The surface covered by this binder lay on a NUDIX domain-containing protein from Actinomycetes. It comprised the edge of a short strand, the loop leading into it, and a neighbouring hydrophobic patch bordered by charged side chains.

Target sequence: MDPVSSIRNISVGLPIRSGHVLVLEGVDRVTGKAFHRAIGGGIEFGETAEVALRREFTEELGVTLGAVELLDVVENIFEYEGNPGHEIAHVFAVESAEIDAIPLGARLKVLDEGSPIRWVSIREATCPFYPAGVSNILDTLCKERSTEDDRTLDSDRSGSSGLPENDEVSLDRATK

The starting minibinder, 67 residues long: MRKLTPEERAKYEKYEPRLSRDSRALYEWIVENGGDDEVPIPAELLVRFLRHGDEEFKEFIQNLFSR

In silico complex, binder last:
């Protein structure tokens, strides 16, 4: 019996440190493809996207976020493990001293089961980042940090050409 | 996560009576689960250690996560 199809609004956050982003590791068991997914989850009735983001990081990691900044809102229609998915993803930059203290080599699991969370090198990653659009956001953020010393931040804003294929699903159903 | 060496375990045993609750909890988890790369560390356990654990033990723990 297939579940009723629905559109999910999610909030996800991108903690970045030393050219690394803290993400969930996953594998699509139908295709065998590995991926990295931004930490976050569904926005509940009555929550703003920011409130949901802060709640999800408390639930997943037990951490308090500092400053957050909405970077983009992206739509994703995809298939994951043979099932259709449809998400509206609110993507935030996040700051947290508690997250920054997590060693770069640590692999973590959240209390409720799930794929491991770890720091992944943005430039050396071999798996795609999801939700779709996150890869471009991370590339832009890394280039801005790299070029600040050159006095030029002429990074291209037209990085949307050559859209990646999207078949990733938010795994947040397991956390609800 | 890698298994502790005999030297690392001996070092812990010298400090064990003085370790804070959060440092001890993390160390005991590592002893019970080390040597199995498929077992990730519970996030709450590590975060509590980083927040409240003994400072002198933090360098020891950081070295366990080195590549």

Every structure and binding outcome here was computed, not measured.

At the outset, the binder's I41 and A43 made backbone hydrogen bonds along the target's R107 to K109. The binder's third helix set L46, V47 and L50 on the hydrophobic patch, and its fourth laid Q62 and F65 against the target's loop.

## Trial 1: Positions 40, 50 and 51

Grafting P40→Q, L50→Y and R51→M onto the starting design, our first template, greatly loosened its predicted grip. The binder's L50 had rested on target A101 and I102, while its R51 formed a salt bridge with target E98. Crowding or lost charge may have hurt, but the variant could not be placed reliably.

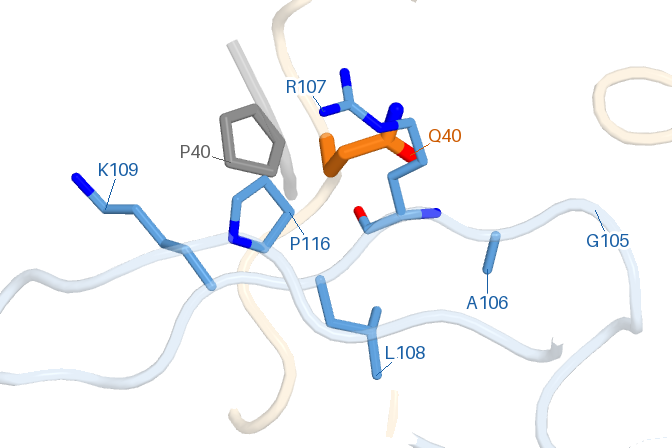
P40→Q overlaid on the earlier pose near target R107, L108 and K109, with the old side chain gray, the new one orange and target residues blue. Dashes in these pictures mark polar contacts in a single prediction; the discussion ignores those that don't recur across predictions.

## Trial 2: Positions 38, 50 and 51

For E38→W, L50→V and R51→Y, the computed verdict was an impaired binder. Valine shortened a hydrophobic side chain, and tyrosine could not reproduce the salt bridge to target E98. With the docking uncertain, neither explanation could be confirmed.

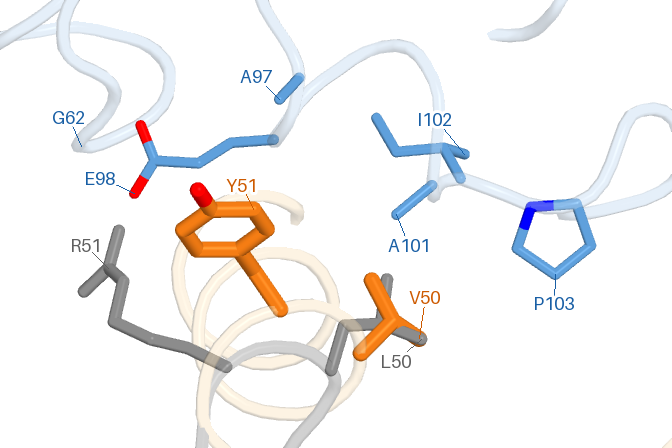
L50→V and R51→Y beside target G62, E98, A101 and I102.

## Trial 3: Positions 41, 42 and 65

Computationally, the binder carrying I41→Y, P42→D and F65→L bound much less favorably than the template. These replacements altered both the segment paired with the target's strand and the ring covering target P103, G105 and A106. No dependable arrangement emerged to show which mattered.

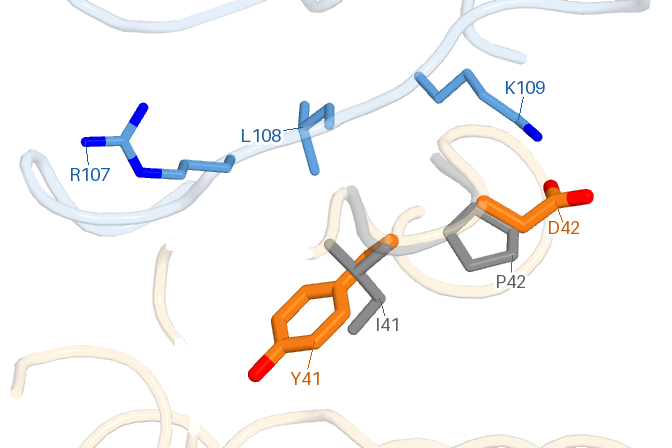
I41→Y and P42→D beside target R107, L108 and K109.

## Trial 4: Position 41

The binder was changed by I41→V alone, and predicted binding was enhanced. Valine kept the backbone hydrogen bonds to target R107 and K109, while binder E38 settled against R107. Both isoleucine and valine suit an extended backbone, so the smaller one perhaps let this binder loop sit closer. The variant became the template.

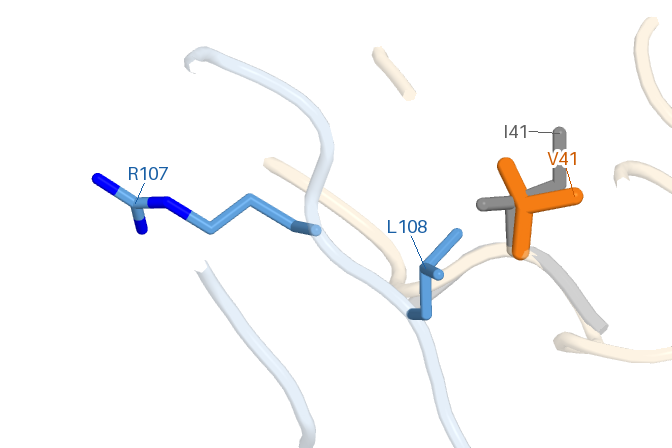
I41→V beside target R107 and L108.

## Trial 5: Positions 43, 44 and 65

Per the model, binding after A43→R, E44→L and F65→A moved sharply downward. The binder's small A43 had nestled against target L61 and L108, where arginine may not fit, and alanine at 65 removed the aromatic ring. The new contacts were too uncertain to interpret.

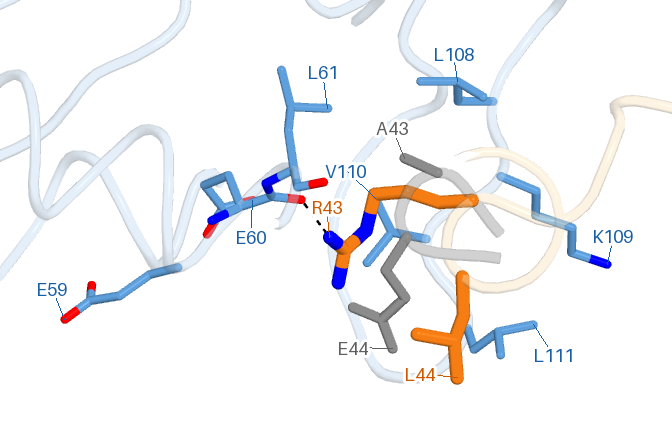
A43→R and E44→L near target E60, L61, L108 and K109.

## Trial 6: Positions 22 and 40

Introducing D22→E and P40→E left the predicted grip about the same. The binder's E40 kept proline's contacts with target L108 and K109 and added R107 and P116, while position 22 stayed off the interface. Broader contact brought no evident benefit, and the template stood.

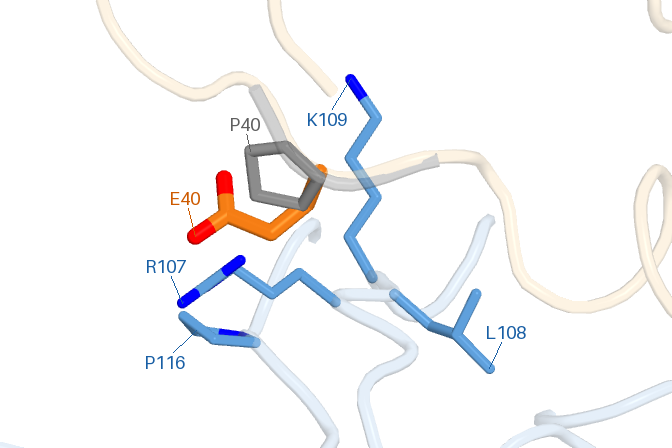
P40→E against target R107, L108, K109 and P116.

## Trial 7: Positions 39 and 66

The variant with V39→A and S66→N was predicted to be a poorer binder. Neither new side chain held on to the target, and target R107 lost both its light contact with binder V39 and its packing with binder E38. Valine may have helped position that loop.

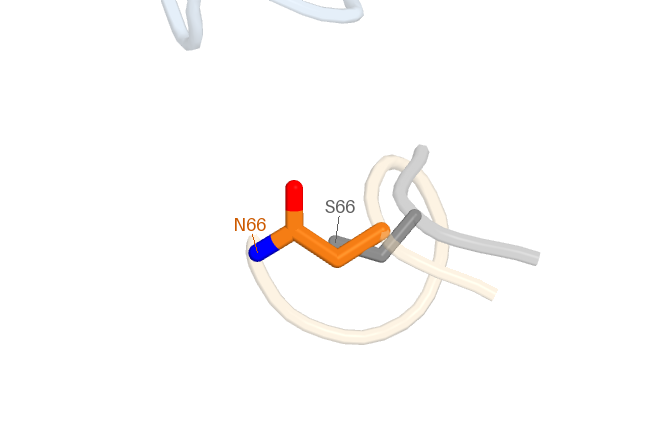
S66→N, with no target residue near enough to draw.

## Trial 8: Positions 38, 39 and 51

With E38→W, V39→Q and R51→L, computed binding compared very unfavorably with the template's. Tryptophan still lay against target R107, but glutamine made no lasting contact. Leucine touched target E98, yet lacked arginine's salt bridge to it and hydrogen bond to the target's G62 backbone. Losing those polar links plausibly outweighed new packing nearby.

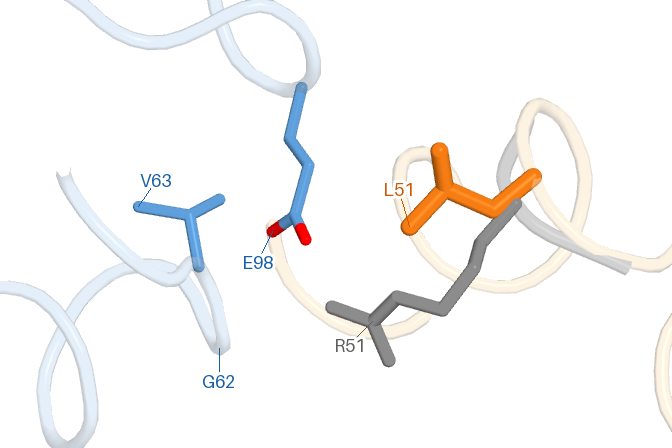
R51→L beside target G62, V63 and E98.

## Trial 9: Positions 41 and 51

The replacements V41→E and R51→H brought a large predicted impairment. Glutamate put a charge in the strand-pairing segment, and histidine, shorter and mostly neutral, was unlikely to sustain the bridge to target E98. This remained conjecture, since the binder found no convincing placement.

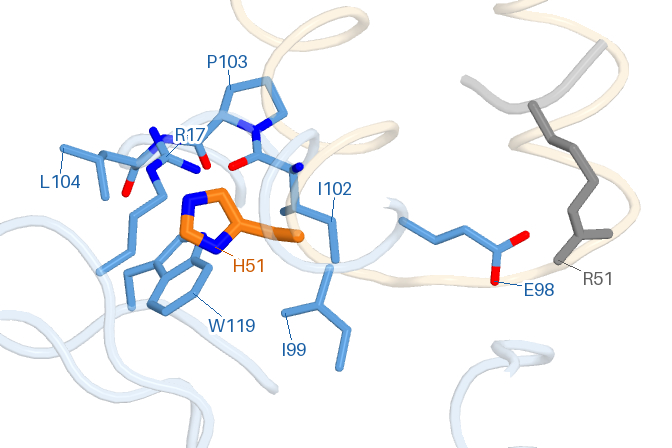
R51→H overlaid on the earlier pose, with target E98, I99, I102 and P103.

## Trial 10: Position 40

Modelled binding after P40→E alone moved downward. Glutamate formed a salt bridge with target R118 but gave up proline's contact with target L108, and binder F65 shifted from target P103 toward R107. Even with binder E38 also bridging to R107, charge pairing apparently did not repay the lost packing or rigidity.

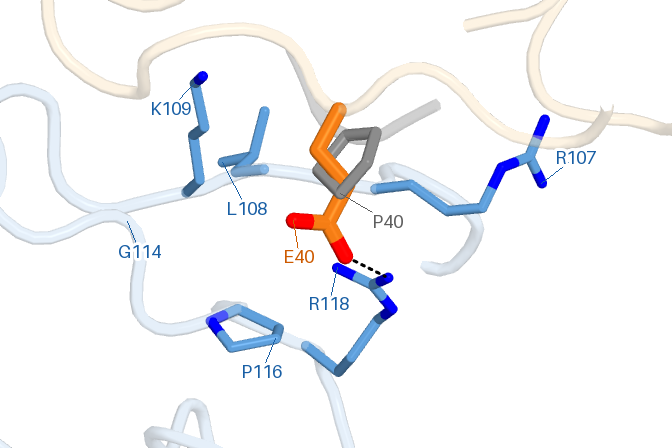
P40→E near target L108, K109, P116 and R118.

## Trial 11: Positions 40, 44 and 49

Grafting P40→E, E44→P and F49→A onto the template improved its predicted grip. This time binder E40 reached target R118 while also lying along R107, L108 and K109. Proline, often comfortable at a helix's beginning, pressed against target L61, which glutamate had only grazed. Position 49 made no lasting target contact either way.

Because E40 alone had hurt, one or both companions presumably made the difference. All three were carried forward.

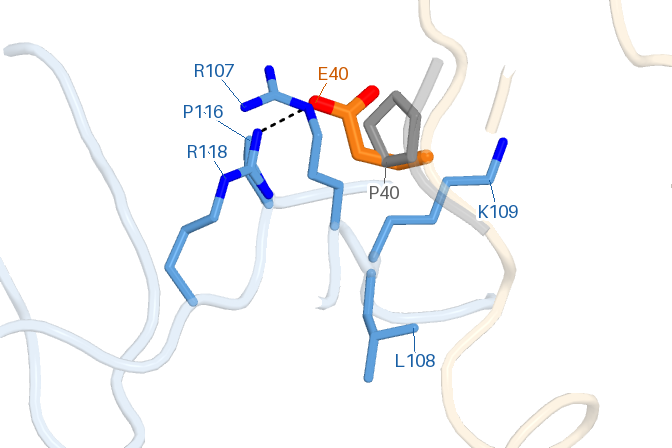
P40→E alongside target R107, L108, K109 and R118.

## Trial 12: Positions 34 and 66

For G34→A with S66→N, the computed verdict was an improved binder. The binder's A34 stayed off the target and N66 merely brushed target G105, although binder E38 gained a salt bridge with target R107. Alanine might have stiffened the binder's loop, but neither replacement was tested alone. Both entered the template.

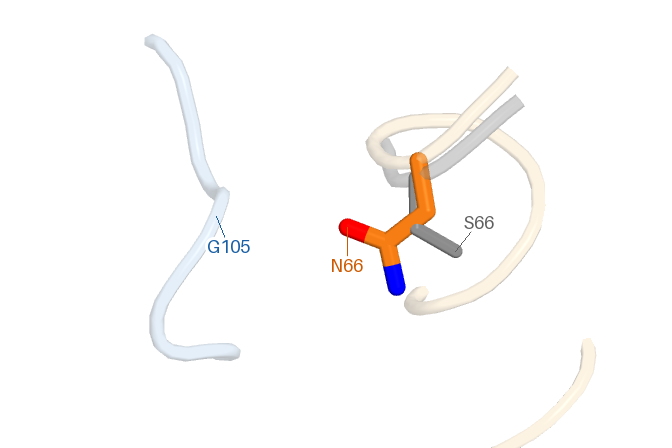
S66→N beside target G105.

## Trial 13: Position 65

Computationally, the binder carrying F65→H bound far less favorably than the template. Phenylalanine had covered target G105, A106 and R107, whereas histidine met P103 and A106. Farther away, binder V41 lost its packing with target L108, and binder R51 its hydrogen bond to target G62. The larger, nonpolar ring seemed to help seat the whole interface.

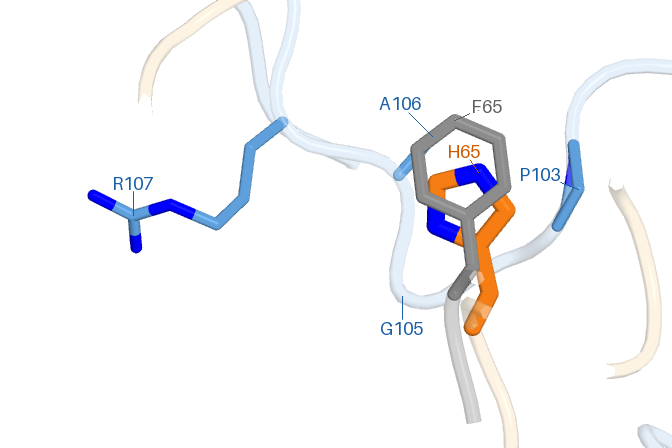
F65→H near target P103, G105, A106 and R107, with the old binder overlaid on the new pose.

## Trial 14: Positions 39 and 41

The binder was changed by V39→A and V41→A, and a predicted impairment followed. Its A41 preserved the backbone hydrogen bonds but no longer reached target L108, and its E38 let go of target R107. Alanine was probably too small to support this loop at one or both positions.

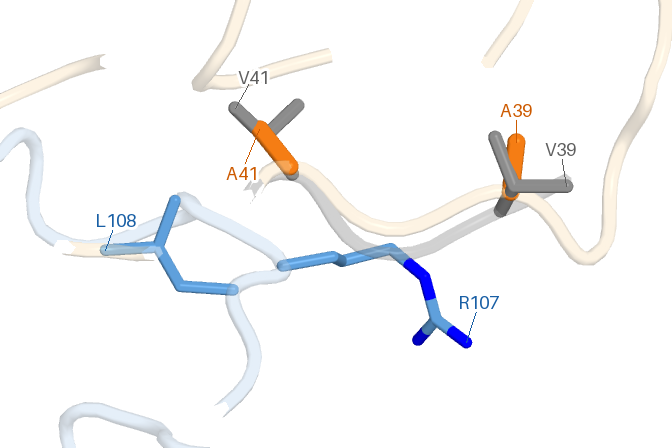
V39→A and V41→A beside target R107 and L108.

## Trial 15: Positions 21, 27 and 36

Per the model, binding after R21→E, Y27→L and D36→N fell steeply. None of these binder positions engaged the target steadily, before or after, so their contacts did not explain the result. Binder E38 lost target R107 and binder F65 shifted, suggesting an indirect effect through the fold.

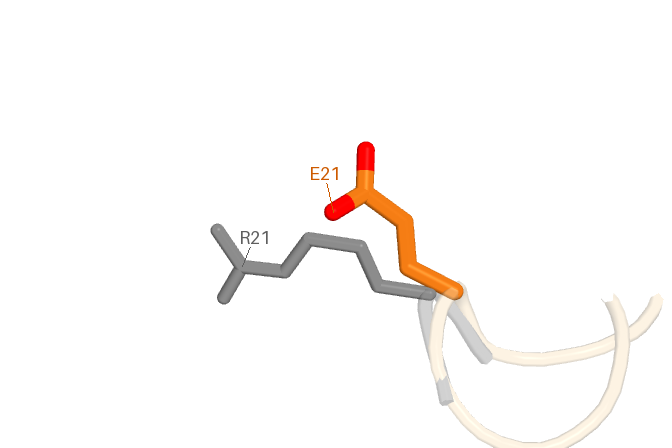
R21→E, with no target residue within drawing distance.

## Trial 16: Positions 5, 40 and 66

Putting T5→S, E40→P and N66→S into the template greatly weakened its predicted grip. Proline still lay along target R107 to K109 but could not bridge to R118, serine at 66 lost the faint touch on target G105, and position 5 remained uninvolved. The salt bridge may have mattered more in this template than in trial 10.

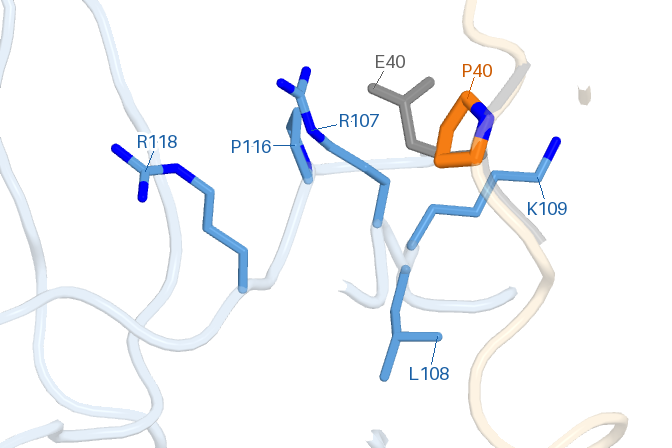
E40→P near target R107, L108, K109 and R118.

## Trial 17: Positions 6 and 41

For P6→A with V41→P, the computed verdict was a severely impaired binder. Position 6 lay outside the interface. The binder's P41 still touched target L108 and bonded to K109, but the backbone hydrogen bond to R107 disappeared. Proline has no amide hydrogen to donate, which offered a likely explanation.

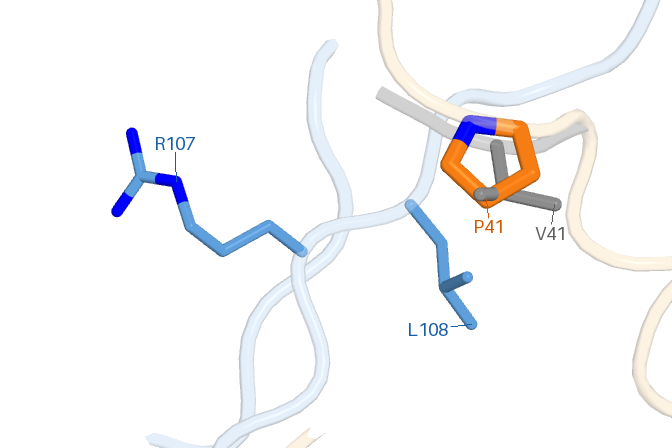
V41→P beside target R107 and L108.

## What the predictions favored

The best design came from trial 12 and was predicted to bind far better than the start, with a confidently modelled interface. It carried G34→A, P40→E, I41→V, E44→P, F49→A and S66→N.

Final sequence: MRKLTPEERAKYEKYEPRLSRDSRALYEWIVENAGDDEVEVPAPLLVRALRHGDEEFKEFIQNLFNR

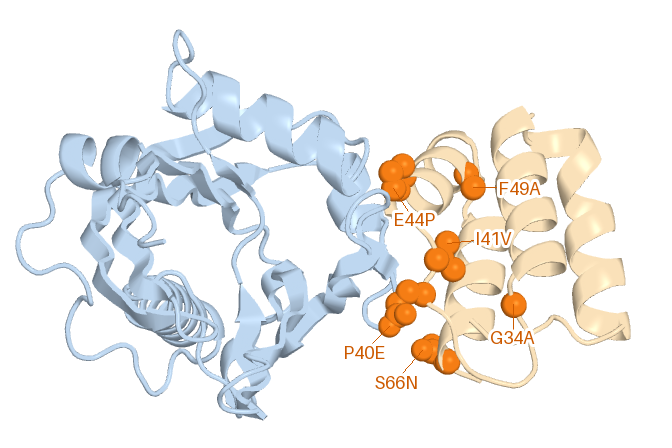
The final complex, with the target pale blue, the binder pale orange and side chains that differ from the start as orange spheres.

The predictions favored a binder whose positions 41 and 43 paired backbone to backbone with target R107 and K109. Single replacements gave the clearest preferences: valine over isoleucine at 41, and phenylalanine over histidine at 65. The best design also covered the hydrophobic patch with nonpolar A43, P44, L46, V47 and L50. Around them, binder E38, E40 and R51 met opposite charges on target R107, R118 and E98, respectively, although E40 featured in a gain only alongside P44 and A49.

The choices to avoid, mostly inferred from combined replacements, were proline, charge or bulk at 41, a large side chain at 43, trimming the valines at 39 and 41, and giving up R51 or the nonpolar ring at 65.